# Sequence substitutions in a minibinder against Cas_VVA1548

The target is Cas_VVA1548, a CRISPR-associated protein from Pseudomonadota, and the sequence used may be a single domain of it.

Target sequence: MAHTRFSAEQNGAISPPFAADGDDMDVTTFFVSRHPGALEWLLQQGIDVDHYHVHLDPREVTAGDIVIGTLPIHIAADITAKGADYWHLSLNLPVELRGCELTAELMAHYGARLERFGILRLSDRL

Starting binder: SRLVKARIEDVFQDEDGYYVITAELPDGRKLFVLLENTERSLEYIMRLLREGGWIELEEEDVNF

Predicted starting complex, target first:
């Protein structure tokens, strides 16, 4: 399988860059989520990843890597400062479902989507 | 340098106590702006909210 890591999807303003230009051997894609159904949901979007973590050690991430999911924002800031690309998994979860185990279907129902957030650490400038 | 205004959508603290401003640029792109948990950061945030909920940023800082 020459390109397991996706192309831009039809739904896909939010898909990470695909690897057709020959850079996929040097790019590692990490997925970070505490929800067991999140990986299934991601695969249903046509996105495959190299590593899945519940907690990401930012020392494993290097420039050019892609990180998808939900990070503490200060960790997301650290990896983007190193040159990695962060795609946030956004979800409109009602309060009564917080803490519940989510299936991929429930995530889709509650608006699961990937959004590219820029991250700016402003405190260093105050 | 050129300045851009982003509309503040939310302010929260992450699990380690950092203040986070969620903002939207005029072109629809979204930002997290991270500040350390200090009185200065809180005062700055409260000023922004009092002044209408906009944050001015340098264009270079939002080139992602």
């Amino acid at each position: 399988m020459a390109h397991t890591r996706f192309s831009a999807e039809q739904n896909g303003a939010i898909s990470p860059p695909f690897a057709a230009d020959g850079d996929d051997m040097d790019v590692t894609t990490f997925f970070v989520s505490r929800h067991p159904g999140a990986l299934e949901w991601l695969l249903q979007q046509g996105i495959d990843v190299d590593h899945y973590h519940v907690h990401l050690d930012p020392r494993e991430v290097t420039a050019g890597d892609i990180v998808i999911g939900t990070l503490p924002i200060h960790i997301a800031a650290d990896i983007t400062a190193k040159g990695a690309d962060y795609w946030h998994l956004s979800l409109n979860l009602p309060v009564e479902l917080r803490g519940c185990e989510l299936t991929a279907e429930l995530m889709a129902h509650y608006g699961a989507r990937l959004e590219r957030f820029g991250i700016l650490r402003l405190s260093d400038r105050l | 340098s050129r300045l851009v205004k982003a509309r503040i959508e939310d302010v929260f603290q992450d699990e380690d106590g950092y203040y986070v401003i969620t903002a939207e640029l005029p072109d629809g792109r979204k930002l997290f702006v991270l500040l350390e948990n200090t009185e200065r950061s809180l005062e700055y945030i409260m000023r922004l909210l009092r002044e209408g909920g906009w944050i001015e940023l340098e264009e270079e800082d939002v080139n992602f």

The site combines a helix beginning at the target's Ile73 and His74 with a strand running from Gly118 to Leu122, followed by a loop containing Leu126. The binder has 64 residues and meets the target strand with its own third strand. Residues numbered above 64 below all belong to the target.

All structures and outcomes here come from computation, not measurement. Each design is compared with the reference, the best design so far, which at first is the starting binder.

## Design 1

Problem: What happens on changing phenylalanine 32 to aspartate in the binder's third strand and isoleucine 55 to leucine in its fourth?

Solution: Predicted affinity falls sharply, and the reference stands. The variant cannot be placed reliably, so its contacts are unknown. In the reference, Phe32 lies among the target's Ile73, His88, Phe117 and Ile119, while Ile55 only grazes Leu122. Burying a charge in that largely nonpolar pocket is the likelier cause.

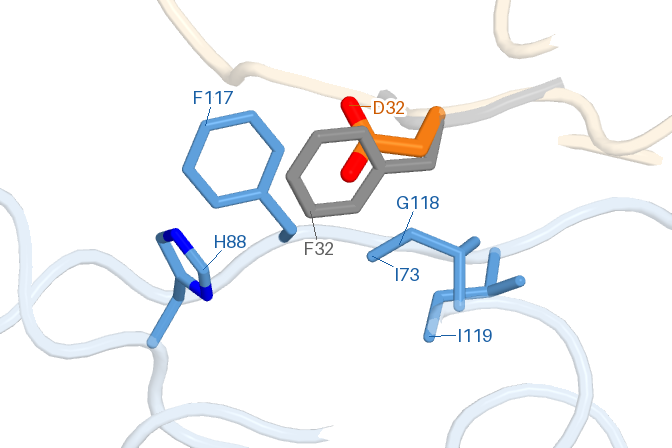
Phenylalanine 32 to aspartate, laid onto the reference pose, with the old side chain gray, the new one orange, and target Ile73, His88, Phe117, Gly118 and Ile119 blue. These views use one predicted model apiece and draw its polar contacts as dashes; the description keeps to bonds found in a majority of the models.

## Design 2

Problem: How does the third strand tolerate lysine 30 to serine with leucine 35 to tyrosine?

Solution: The predicted effect is strongly negative, and neither substitution is kept. Lys30 forms a salt bridge with the target's Glu115, rests against Phe117 and makes a backbone hydrogen bond with Gly118. Serine retains only glancing contact. Tyr35 reaches beyond Leu122 to Ser123 and Leu126, apparently without compensating.

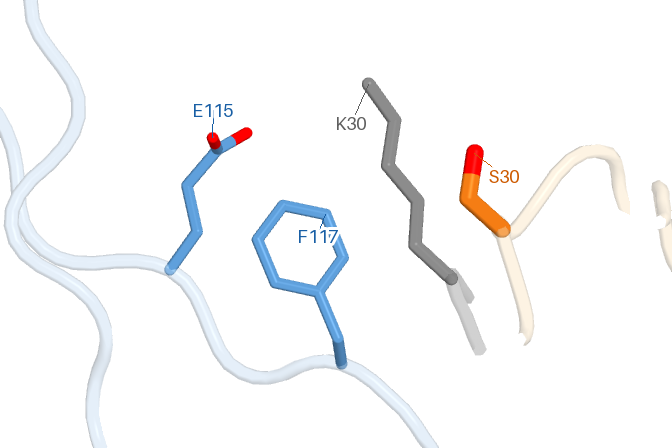
Lysine 30 to serine, with target Glu115 and Phe117.

## Design 3

Problem: What follows from leucine 3 to methionine in the first strand and threonine 22 to valine in the second?

Solution: Predicted affinity rises, and this design becomes the reference. Position 3 has no lasting target contact in either form. Thr22 only brushes Phe117, whereas valine, with a methyl replacing the hydroxyl, settles against the ring. The binder's Phe12 also gains contact with Ile73, and Leu35 with Leu126. Better nonpolar packing is plausible, though neither substitution is tested alone.

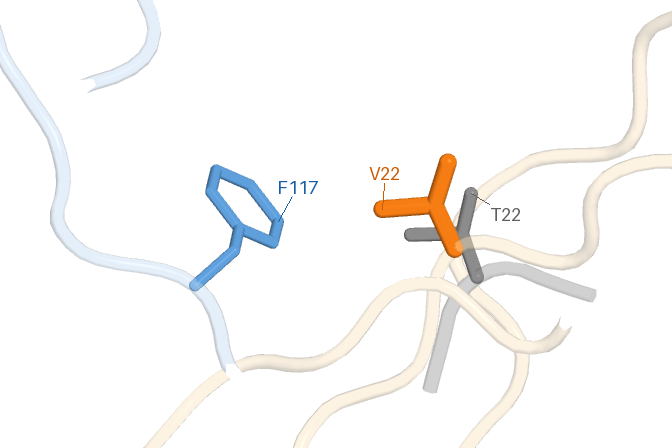
Threonine 22 to valine, with target Phe117.

## Design 4

Problem: How does the second strand respond to tyrosine 18 to phenylalanine and valine 20 to phenylalanine?

Solution: This design is expected to be a much weaker binder and is set aside. Positions 18 and 20 still touch His74 and Ile73, respectively. However, the binder's Asp14 loses its hydrogen bonds to the backbone of both, and Phe12 leaves Ile73. The extra bulk at 20 may displace these neighbors.

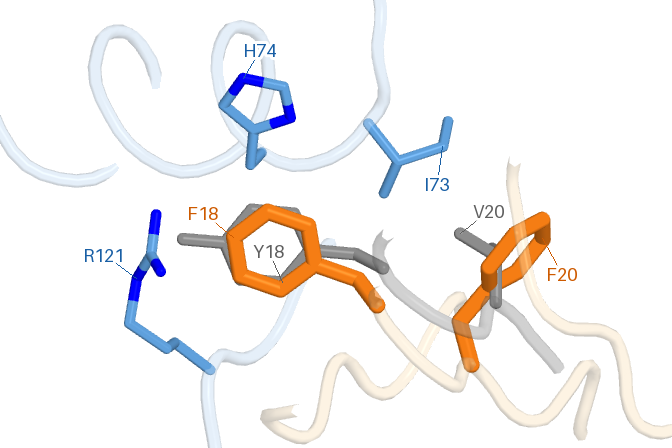
Tyrosine 18 and valine 20 to phenylalanine, with target Ile73, His74 and Arg121.

## Design 5

Problem: What is the effect of glutamate 9 to isoleucine and aspartate 14 to glutamate, both in the first strand?

Solution: The design is superior by the score and becomes the reference, carrying both substitutions forward. Position 9 remains out of steady contact. Glu14 keeps aspartate's hydrogen bonds to His74 and to the backbone of Ile73 and His74, and adds packing against Pro72 and Ile73, although binder Glu15 leaves Pro72. A carboxylate suits the exposed backbone NH groups at the start of a helix, and the longer chain may fit better, though Ile9 could also contribute.

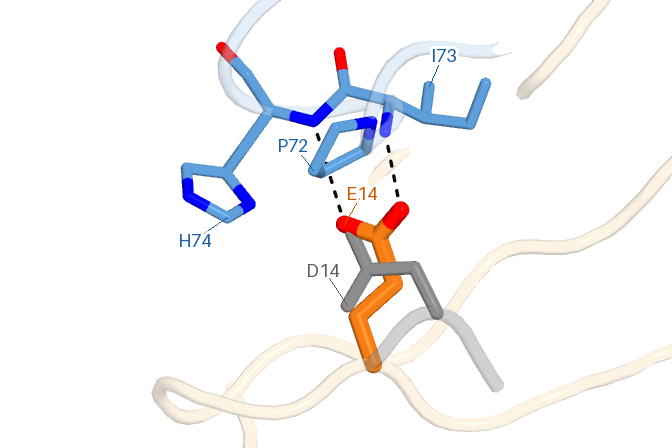
Aspartate 14 to glutamate, with target Pro72, Ile73 and His74.

## Design 6

Problem: What results from phenylalanine 12 to histidine in the first strand and leucine 31 to histidine in the third?

Solution: Predicted affinity falls steeply, leaving the reference unchanged. His12 loses phenylalanine's contact with Ile73, and His31 keeps Gly118 but loses Leu120. The polar rings are probably poor partners for these aliphatic target side chains.

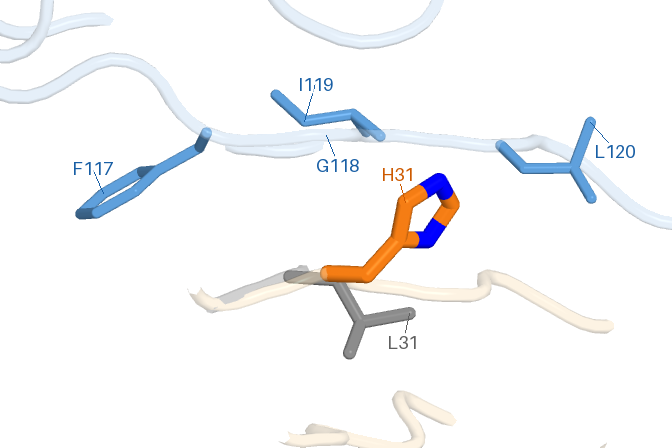
Leucine 31 to histidine, with target Phe117, Gly118, Ile119 and Leu120.

## Design 7

Problem: How does arginine 40 to tryptophan, in the binder's helix, fare alongside isoleucine 55 to leucine?

Solution: The predicted effect is negative, so the reference stays. Trp40 still touches Leu126 but lacks arginine's hydrogen bond to its backbone, and Leu55 loses a faint contact with Leu122. The binder's Leu35 and Tyr44 also leave Leu126. These losses seem to outweigh a new salt bridge from binder Glu36 to Arg121.

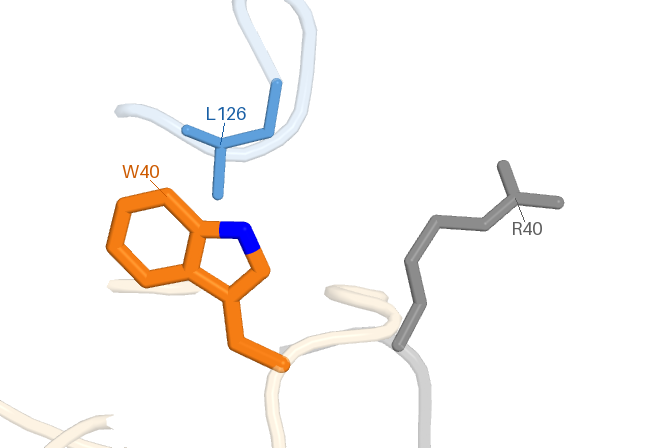
Arginine 40 to tryptophan, with target Leu126.

## Design 8

Problem: What comes of glutamate 14 to tyrosine together with aspartate 61 to histidine, in the binder's terminal loop?

Solution: The design is far inferior by the score and is dropped. Tyr14 retains some hydrogen bonding but loses the bond to the His74 backbone and the contact with Pro72. His61 stays beside Leu120 without aspartate's salt bridge to Arg125. Losing either carboxylate could account for the decline.

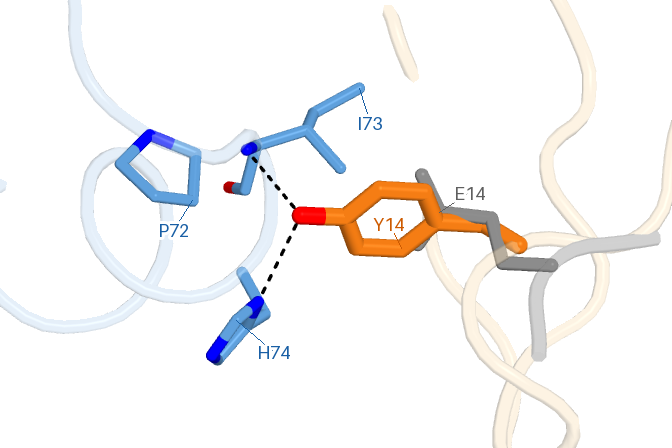
Glutamate 14 to tyrosine, with the old binder laid onto the new pose, beside target Pro72, Ile73 and His74.

## Design 9

Problem: What happens with phenylalanine 12 to tryptophan and, in the helix, tyrosine 44 to isoleucine?

Solution: A much weaker binder is expected, and the reference holds. Trp12 only skims Ile73, suggesting that a larger ring need not fit better. Tyr44 spans Leu122 and Leu126, but the shorter isoleucine reaches only Leu126. Binder Leu35 also loses Leu122, further thinning the nonpolar cover.

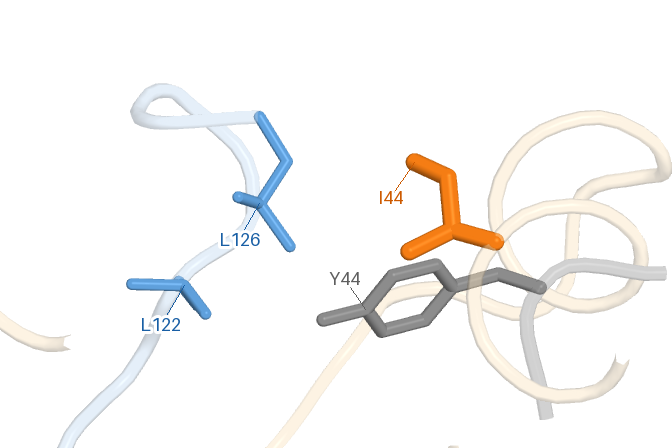
Tyrosine 44 to isoleucine, with target Leu122 and Leu126.

## Design 10

Problem: How does the middle of the third strand take phenylalanine 32 to methionine and leucine 34 to lysine?

Solution: Predicted affinity falls by a wide margin, and both substitutions are discarded. The two positions keep their neighbors and their backbone hydrogen bonds to Gly118, Leu120 and Leu122. Lys34, however, brings a positive charge near the target's Arg121, and binder Glu14 loses its hydrogen bonds to His74. Repulsion is a likely factor, though losing the aromatic ring may also matter.

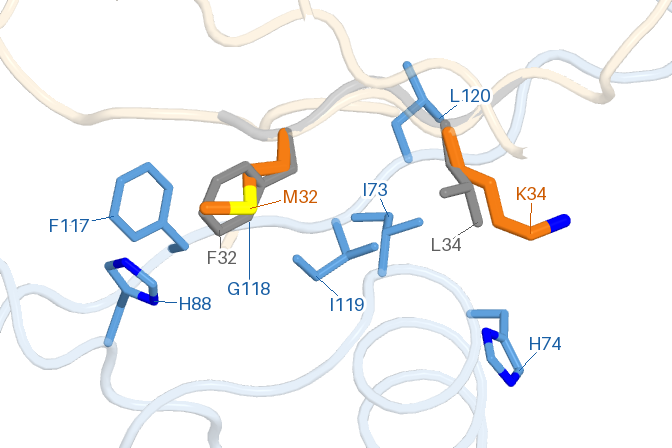
Leucine 34 to lysine and phenylalanine 32 to methionine, with target Ile73, His74, His88 and Phe117 through Leu120.

## Design 11

Problem: What is the outcome of glutamate 14 to leucine with serine 41 to isoleucine in the helix?

Solution: The design is inferior by the score and is not kept. Leu14 lies against Ile73 and His74, but its side chain cannot form hydrogen bonds. Ile41 makes fuller contact with Leu126 than serine does, which apparently cannot repay that loss.

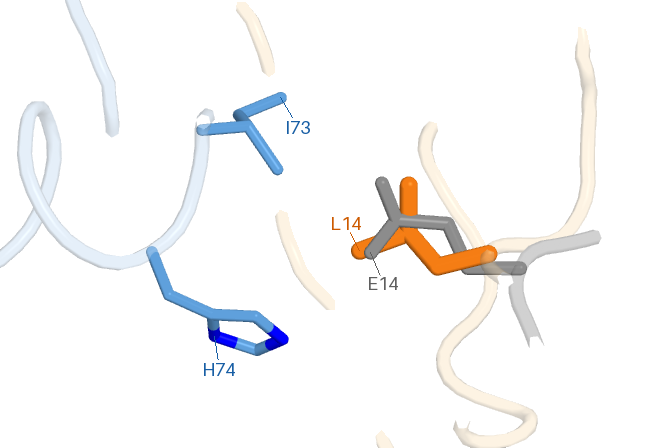
Glutamate 14 to leucine, with the old binder laid onto the new pose, beside target Ile73 and His74.

## Design 12

Problem: What follows from leucine 35 to tryptophan and arginine 40 to phenylalanine?

Solution: Predicted affinity falls, so the reference remains. Trp35 touches Leu122 and Leu126, just as leucine does. Phe40 stays against Leu126 but, like tryptophan in design 7, loses the hydrogen bond to its backbone. The repetition suggests that arginine's polar tip is useful here.

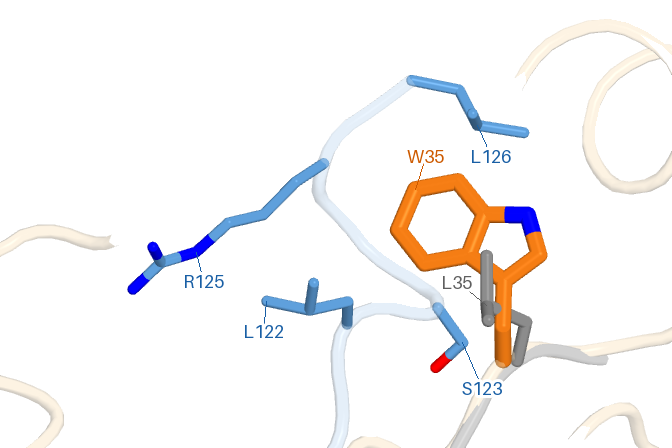
Leucine 35 to tryptophan, with target Leu122, Ser123, Arg125 and Leu126.

## Design 13

Problem: How does the third strand fare with lysine 30 to alanine and valine 33 to tyrosine?

Solution: The predicted effect is heavily negative, and the reference is retained. No dependable binding pose emerges, so the explanation rests on the reference. Alanine cannot replace the Lys30 salt bridge to Glu115, and tyrosine may be too bulky where Val33 meets Leu122.

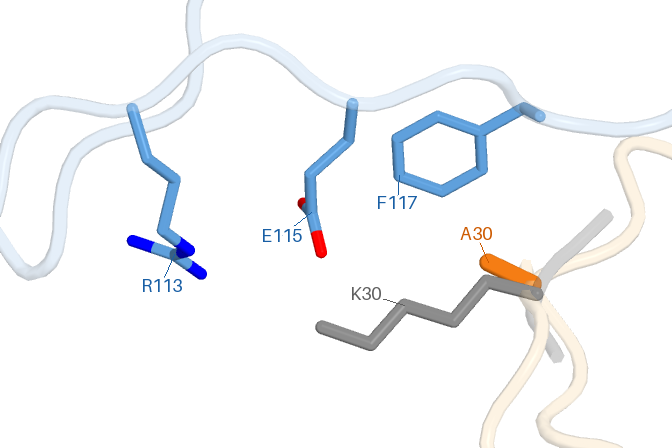
Lysine 30 to alanine, laid onto the reference pose, with target Arg113, Glu115 and Phe117.

## Design 14

Problem: What about lysine 30 to valine and valine 33 to alanine?

Solution: This design is expected to be a far weaker binder and is not adopted. Ala33 still touches Leu122, and Val30 keeps Phe117 and the backbone bond to Gly118. The Glu115 salt bridge disappears, however, and binder Glu14 loses its bond to the Ile73 backbone. As in designs 2 and 13, lysine seems worth keeping, even though the target's positive Arg113 lies nearby.

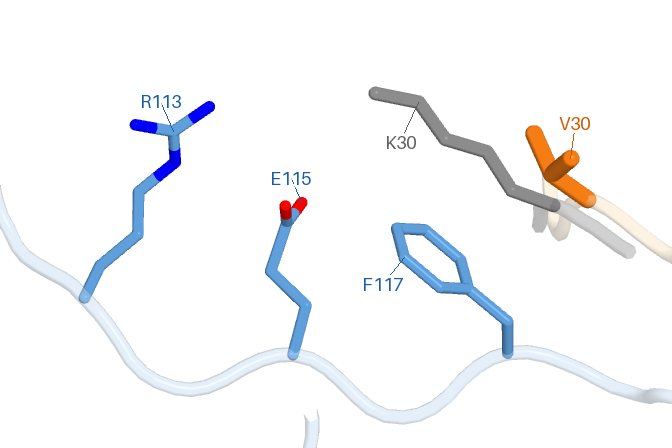
Lysine 30 to valine, with target Arg113, Glu115 and Phe117.

## Design 15

Problem: What results from glutamate 14 to arginine and, in the adjoining loop, aspartate 16 to glutamine?

Solution: Predicted affinity falls markedly, and the reference stands. Arg14 loses all of glutamate's hydrogen bonds and only grazes Ile73, while Gln16 largely withdraws from His74. Replacing two acids with a positive and a neutral side chain probably suits the start of this helix poorly.

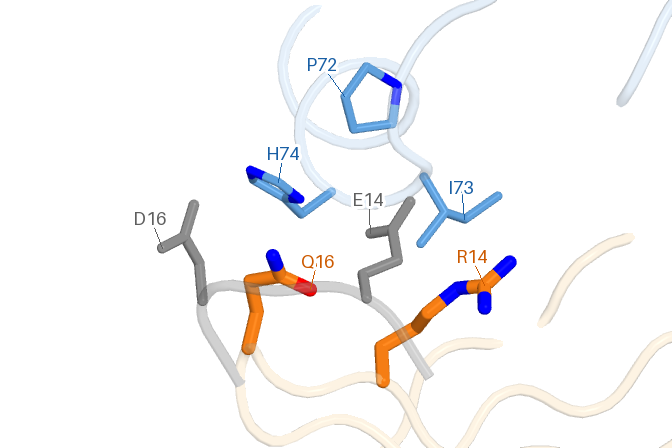
Glutamate 14 to arginine and aspartate 16 to glutamine, with target Pro72, Ile73 and His74.

## Design 16

Problem: What is the effect of glutamate 14 to aspartate with phenylalanine 64 to glutamate at the binder's C-terminus?

Solution: The predicted effect is negative, and neither substitution is kept. Asp14 retains Pro72 and both hydrogen bonds to the target backbone, but loses the packing against Ile73 and the additional bond to His74. Glu64 gives up phenylalanine's contact with Gly118. The result agrees with a preference for glutamate at 14, without isolating it.

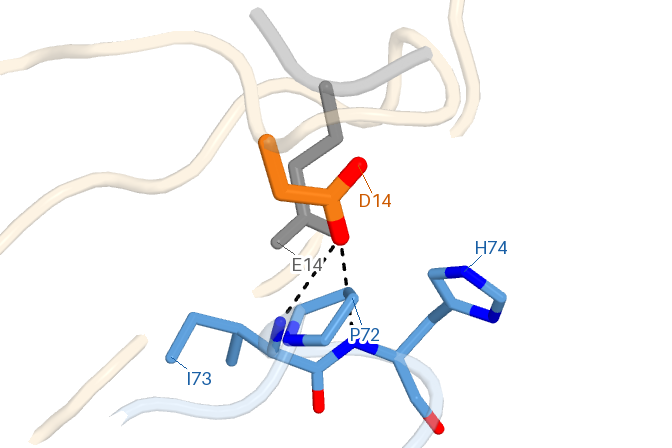
Glutamate 14 to aspartate, with target Pro72, Ile73 and His74.

## The best design

Design 5 is best overall, with a confidently predicted interface, and is expected to be a much stronger binder than the start. It carries leucine 3 to methionine, glutamate 9 to isoleucine, aspartate 14 to glutamate and threonine 22 to valine.

Final binder: SRMVKARIIDVFQEEDGYYVIVAELPDGRKLFVLLENTERSLEYIMRLLREGGWIELEEEDVNF

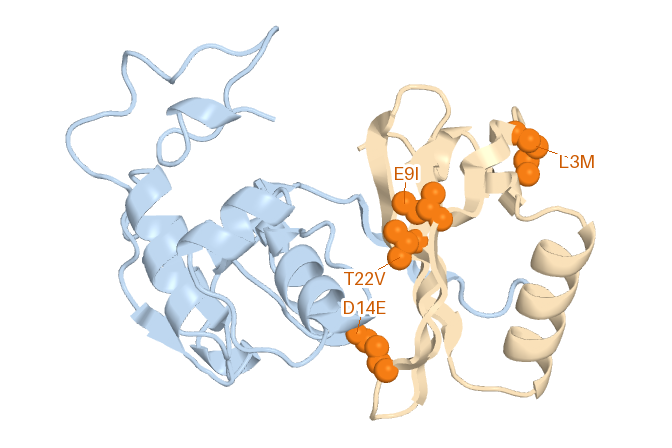
The final complex, with the target pale blue, the binder pale orange and the side chains that differ from the start as orange spheres.

## What the target wants

Because substitutions come in pairs, preferences at single positions are inferences. The predictions favor a binder strand, positions 30 to 35, whose backbone pairs with the target's Gly118, Leu120 and Leu122. Its side chains are best nonpolar from 31 to 35, with Phe32 and Leu34 beside Ile73. Binder Phe12 and Val20 also cover Ile73, Val22 suits the surface near Phe117, and Tyr44 spans Leu122 and Leu126.

Around this core, the predictions favor glutamate at 14 for the helix backbone at Ile73 and His74, lysine at 30 for Glu115, arginine at 40 for the Leu126 backbone, and aspartate at 61 for Arg125. They disfavor charge at 32 or 34, histidine at 12 or 31, larger aromatic side chains at 12, 20, 33 or 35, and trading these hydrogen bonds and salt bridges for nonpolar contact alone.